Binding a helix and the adjoining strands of an ester cyclase

A protein surface that mixes charged and nonpolar side chains poses a problem of compensation: a binder gains by covering hydrocarbon, but pays for each polar group it takes out of water without supplying a partner. The site considered here, on an ester cyclase from Ktedonobacteraceae, is such a surface, formed by a helix and the strands beside it.

The target sequence is MSVEENKVLVCRAVKAIWNRGDLSYVDGAYSSGYLHHDSNLPAVRTREDFKRWVAESRNAFPDVHVTTEDLIAEHDKVMCRLIVQGTYASPFGMLTSIPTTGKPITVSGVVIFRVVGGKIAEDWYHIDTLSIMQQLGLLPVVRIMSA

The starting minibinder, of 87 residues, is MEKKDLYFFDLDFRFYDKNNRLVKVNYVDIPVKMPKSEVDEFIKASEDAAKALLKASKDSPLKIKSVHLDILVIDKNETRRVKFKAD

Backbone model:
């Protein structure tokens, strides 16, 4: 597939999965040997792990919305710079102790996808988890002191 | 001779209420063969659609204040991003 076809595949996959919650799209658009990489989520590795994590994330943030800010491709790689918005509505993972008072979050991230044979074979998620925890009150906001 | 190329237009309309909360989203994916010279006209028409959607939302019980539009234009050479806000 061409690089523009890879960009379209990735753009459609991200919106189908995250914005529409169509987890069956993973079965068609992701290879059976798909590997997920996120150092914040070492237990999320396989296609089935990823589907479960998406479902749990959408339960915690049922209004999650992903906007694609940049889309760059070369050879078999597509880089996608994202803005993620959502409202924390249900206890989830390390956020379980934080009140679900409807506080909205906005966070940026980058995902690199490897596309083989018209399917997503592998990806690397780099989501600004620190910012999420700060916006939800789990961690303090870092400030840079004036000189 | 004006060559037609394949463009993928990804339109993301986001509707915000008076409290700046995202309350409605519309997505449109459009593959279109067109001359390069018509791409800016399509973008302008999409921006006009965001303005029209805001006007049509004045009577909505959702209390819509603004409509944000993000456009991705993907072709064989590049990906172009356009952001627009109607308020």
């Amino acid at each position: 597939m061409s690089v523009e076809e890879n960009k379209v595949l990735v753009c459609r996959a991200v919106k189908a999965i995250w914005n529409r919650g169509d987890l069956s799209y993973v079965d068609g658009a992701y290879s059976s040997g798909y590997l997920h990489h996120d150092s914040n989520l070492p237990a999320v590795r396989t296609r089935e792990d990823f589907k479960r994590w998406v479902a749990e994330s959408r339960n915690a943030f049922p209004d999650v919305h992903v906007t694609t800010e940049d889309l760059i491709a070369e050879h078999d790689k597509v880089m996608c710079r994202l803005i993620v918005q959502g409202t924390y509505a249900s206890p989830f993972g390390m956020l379980t102790s934080i009140p679900t008072t409807g506080k909205p979050i906005t966070v940026s991230g980058v995902v690199i996808f490897r596309v083989v044979g018209g399917k997503i074979a592998e990806d690397w998620y780099h989501i600004d988890t620190l910012s999420i925890m700060q916006q939800l009150g789990l961690l303090p906001v870092v400030r840079i002191m004036s000189a | 001779m004006e060559k037609k190329d394949l463009y993928f237009f990804d339109l993301d309309f986001r509707f915000y209420d008076k409290n700046n909360r995202l309350v409605k989203v519309n997505y449109v994916d459009i593959p279109v063969k067109m001359p390069k010279s018509e791409v800016d006209e399509f973008i302008k028409a999409s921006e006009d659609a965001a303005k029209a959607l805001l006007k049509a939302s004045k009577d909505s019980p959702l209390k819509i204040k603004s409509v944000h539009l993000d456009i991705l234009v993907i072709d064989k050479n590049e990906t172009r991003r356009v952001k627009f806000k109607a308020d």

All structures and outcomes below come from computer prediction, and none has been measured. Each design mutates the incumbent, the best binder so far, and is compared with it.

The mutation D12N is predicted to be harmful. In the binder's first strand, D12 hydrogen bonds to the target's H65, whereas the asparagine variant has no reliable placement on the target. The side chains are almost the same size, which suggests that the carboxylate itself matters.

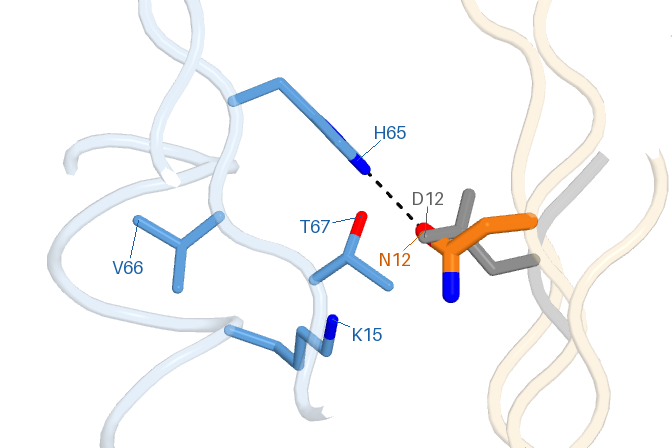
D12N beside target K15, H65, V66 and T67, with the old side chain in gray, the new in orange and target residues in blue. In every panel, a dashed line is a polar contact in that particular model; the discussion ignores those that don't recur across predictions.

I74W comes out behind in the prediction. From the third strand, the isoleucine rests against target E4, K7, V8 and L71, where helix meets strand. With tryptophan the binding mode becomes uncertain, plausibly because the indole is too large for this space.

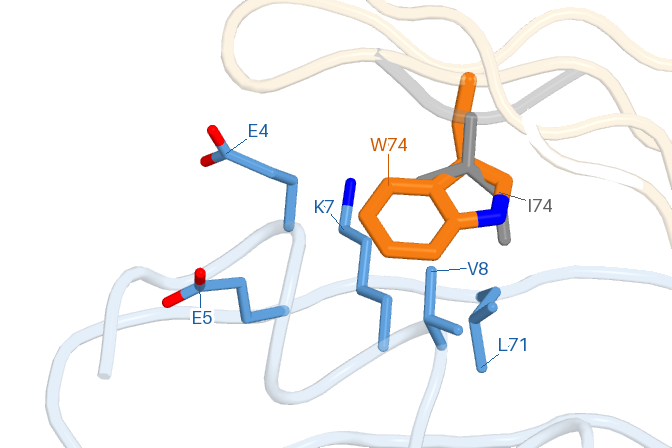
I74W, overlaid on the earlier pose, with target E4, E5, K7, V8 and L71.

With L22E, predicted binding is reduced. This loop leucine lies against target H65, and its replacement leaves no dependable model of the complex. A carboxylate probably makes a poor substitute for nonpolar cover over the histidine ring.

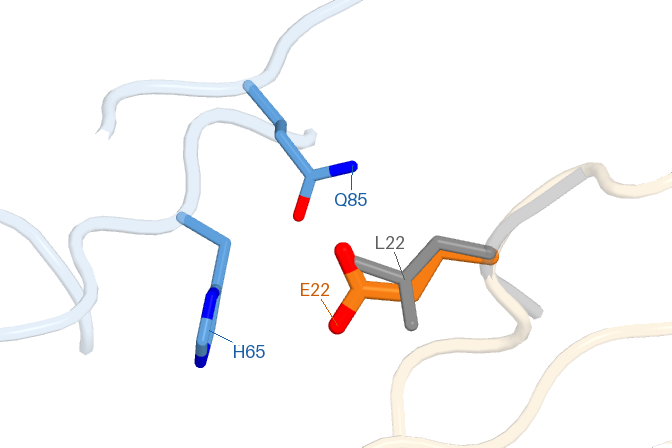
L22E, overlaid on the earlier pose, with target H65 and Q85.

F8H is predicted to be neutral and is not retained. Histidine touches target V8 from the first strand as phenylalanine does, and binder Y27 gains a hydrogen bond to target N19. A smaller, more polar ring seems adequate for this contact.

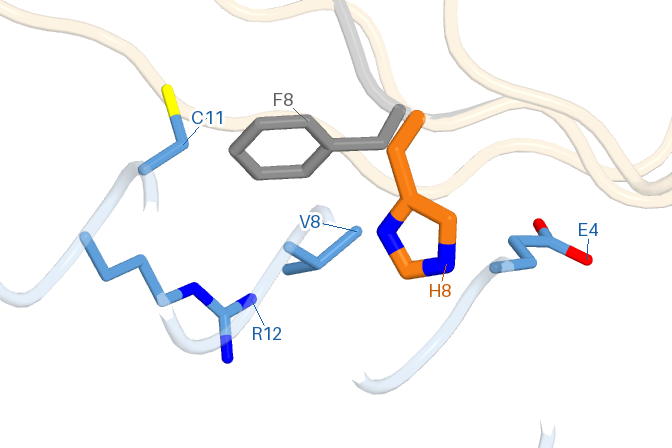
F8H with target E4, V8, C11 and R12.

The mutation L72E is predicted to be deleterious. The third-strand leucine sits against target T68, while the glutamate variant cannot be positioned with confidence. The likely cost is that of burying a charge where hydrocarbon had fitted.

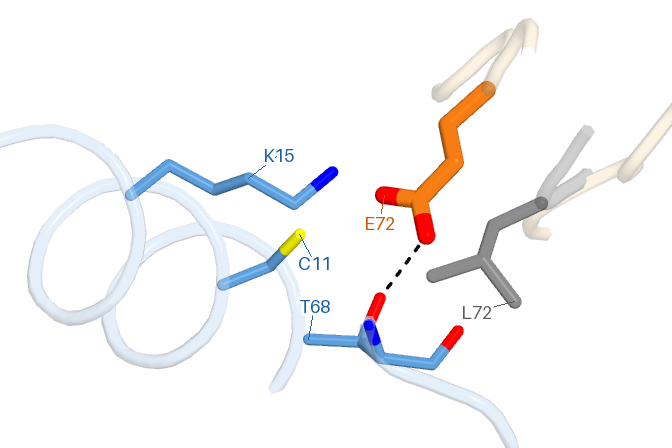
L72E with target C11, K15 and T68.

A design combining F8Q and R14Q comes out behind in the prediction. These first-strand residues originally contact target V8 and H65, respectively, and with both glutamines no convincing complex emerges. The loss of the ring, of the arginine or of both could be responsible.

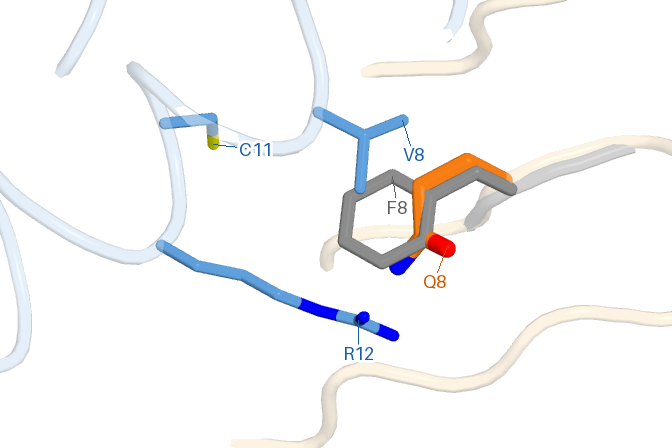
F8Q, overlaid on the earlier pose, with target V8, C11 and R12.

Y27E is predicted to be helpful, and this design becomes the incumbent. The second-strand tyrosine touches target N19 and H65 and hydrogen bonds to the histidine. Glutamate still touches both, but moves its hydrogen bond to N19 and also reaches target K15. An acid probably suits this end of the target helix, where K15 and R20 supply positive charge.

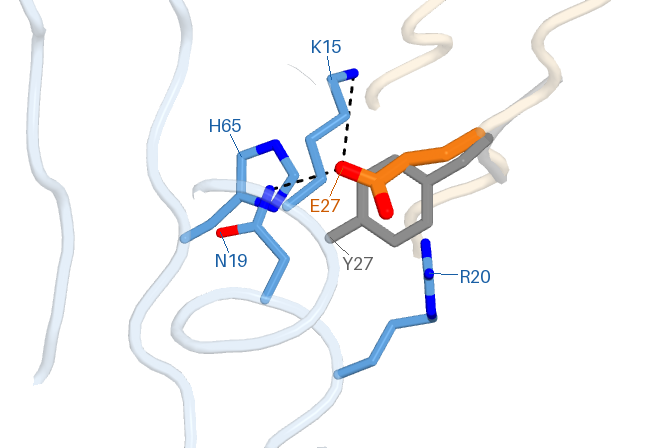
Y27E with target K15, N19, R20 and H65.

When L22S and D75Q are added together, predicted binding is reduced. Serine gives up the leucine's contact with target H65, while third-strand position 75 goes from grazing target E4 to grazing E4 and K7. Binder Y16 loses its hydrogen bond to target Q85, and binder E27 trades packing against target N19 and H65 for a salt bridge to R20. Although binder T79 gains contacts with target L71, loosening around the histidine may outweigh them; neither mutation can be blamed alone.

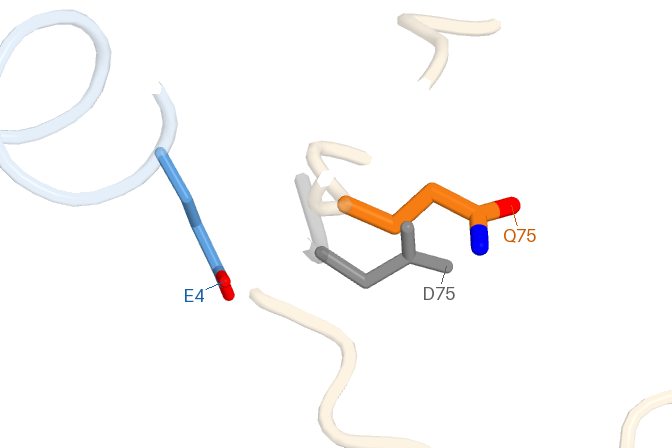
D75Q with target E4.

V25A leaves predicted binding unchanged, so the incumbent stands. Alanine still reaches target H65 from the second strand, suggesting that the valine's extra bulk is dispensable. Elsewhere, binder D12 gains a salt bridge to target K15, while binder E27 and I74 lose touch with target H65 and L71, respectively.

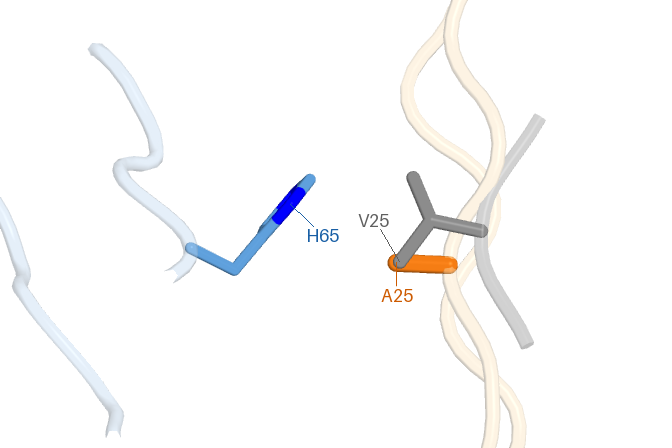
V25A with target H65.

E78I is predicted to be severely harmful. The fourth-strand glutamate only brushes target K7, yet the isoleucine variant has no trustworthy bound arrangement. So marginal a contact does not explain so large an effect.

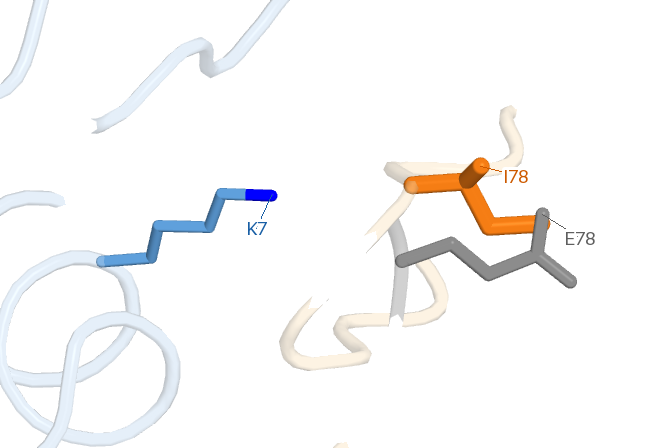
E78I with target K7.

The mutation K76R is predicted to be harmless, but is not carried forward. The loop lysine scarcely meets target E4, whereas arginine settles against it. With the positive charge conserved, the closer contact apparently adds little.

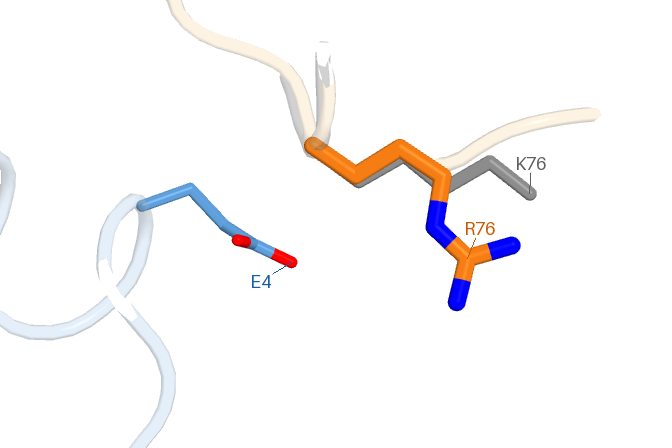
K76R with target E4.

R14Y comes out behind in the prediction. Arginine lies along target H65, and with tyrosine the binder's placement is uncertain. Both designs that remove this arginine fare worse, consistent with a need for its charge or its long, flexible chain.

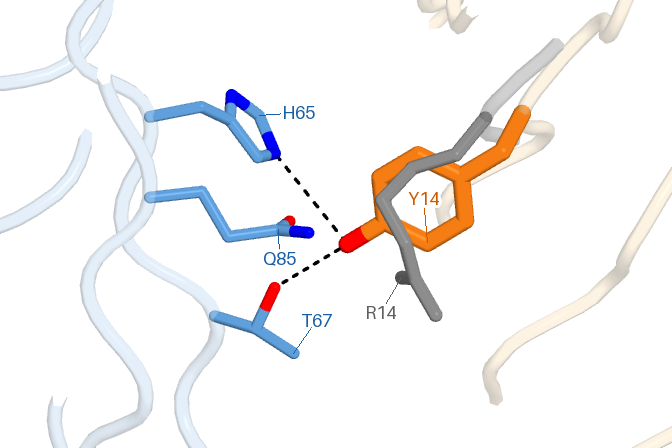
R14Y with target H65, T67 and Q85.

L22E, now made in the incumbent carrying Y27E, is predicted to be strongly deleterious. Again the leucine that covers target H65 is removed, and again no credible complex results. The loss in both backgrounds supports the inference that this position tolerates a negative charge poorly.

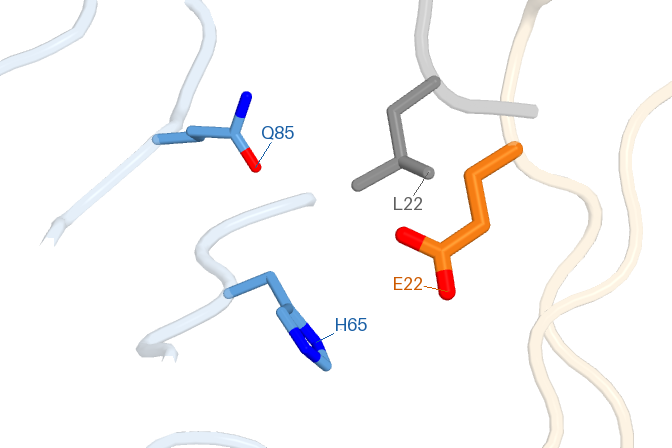
L22E with target H65 and Q85.

With D10F, predicted binding is greatly improved, and the mutation joins Y27E in the incumbent. The first-strand aspartate touches target C11 and K15, forming a salt bridge with the lysine. Phenylalanine forfeits that bridge but spreads across target V8, C11, R12 and K15, while binder F8 loses a contact with R12. Arginine and lysine have hydrocarbon stems, which here can form a nonpolar patch with the valine and cysteine. Covering it is probably worth more than a salt bridge that must compete with water.

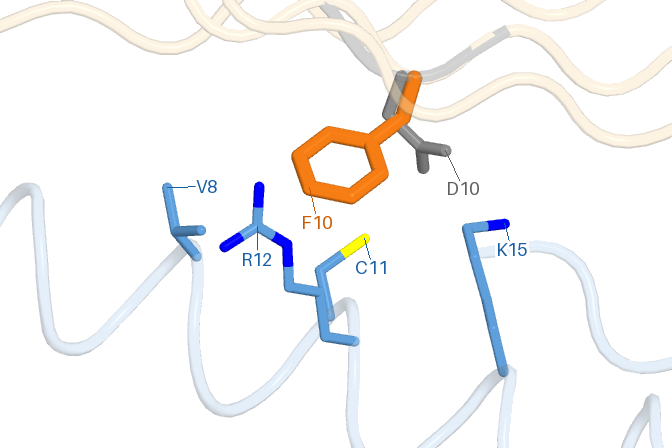
D10F with target V8, C11, R12 and K15.

L22I is predicted to be beneficial and is carried forward. Isoleucine preserves the leucine's contact with target H65 and extends to target Q85. Given the designs with glutamate and serine here, the position appears to favor hydrocarbon, with branching nearer the backbone offering a better fit.

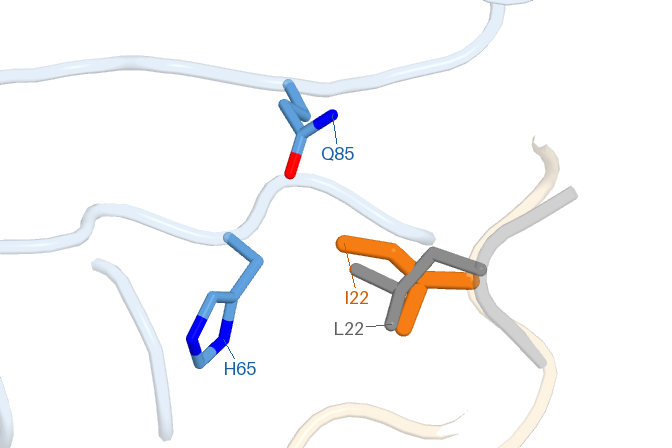
L22I with target H65 and Q85.

The design pairing F8Y with R81K comes out ahead in the prediction, and both mutations are kept. Tyrosine retains the contacts that phenylalanine makes in the incumbent, with target E4 and V8. In the fourth strand, the binder's arginine lies against target E69, hydrogen bonds to its backbone and forms a salt bridge with target D70, but also approaches the target's own R81. Lysine stays against E69, now forming a salt bridge with it, and hydrogen bonds to the backbone of target T68. Relief of charge repulsion may contribute, although the gain cannot be assigned to either mutation separately.

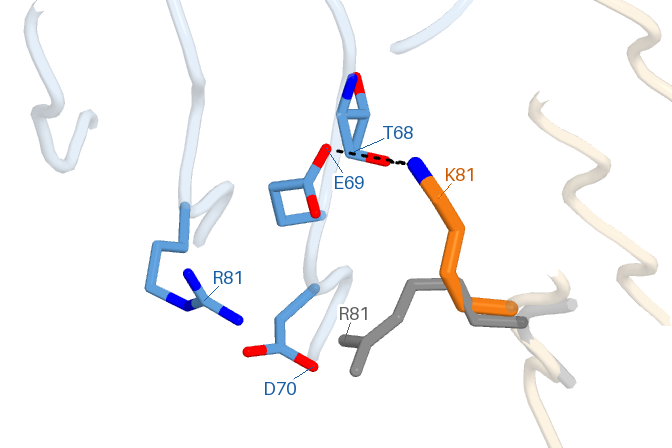
Binder mutation R81K with the target's T68, E69, D70 and R81.

The best design overall therefore carries F8Y, D10F, L22I, Y27E and R81K. Its predicted binding is greatly improved over the start, and its interface is modelled with confidence.

Its sequence is MEKKDLYYFFLDFRFYDKNNRIVKVNEVDIPVKMPKSEVDEFIKASEDAAKALLKASKDSPLKIKSVHLDILVIDKNETRKVKFKAD

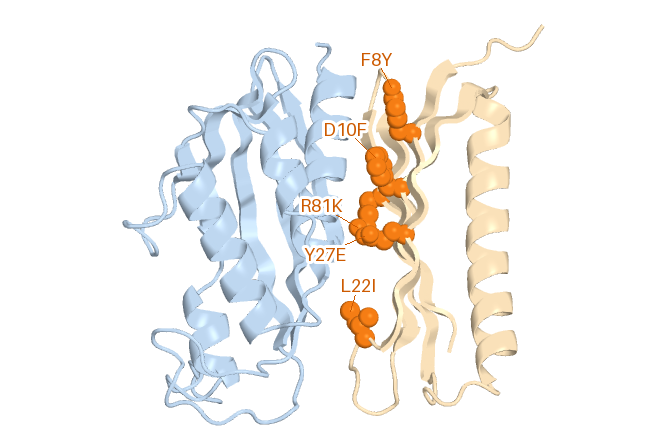
The whole final complex, with the target in pale blue, the binder in pale orange and side chains that differ from the start as orange spheres.

Along the target helix, the predictions favor a binder that lays an aromatic ring at position 10 over target V8, C11, R12 and K15, and offers an acid at position 27, which in the final model forms salt bridges with target K15 and R20 and a hydrogen bond with N19. Binder position 8 accepts several kinds of ring. Around target H65, they favor aspartate at 12, arginine at 14 and isoleucine at 22, while position 25 can be small. Aliphatic side chains at 72 and 74 suit the surface around target T68 and L71, and lysine at 81, facing target E69, is favored at least in company with tyrosine at 8.

The predictions argue against acids at binder positions 22 and 72, tryptophan at 74, asparagine at 12 and tyrosine at 14. They also favor keeping glutamate over isoleucine at 78, however peripheral that residue looks.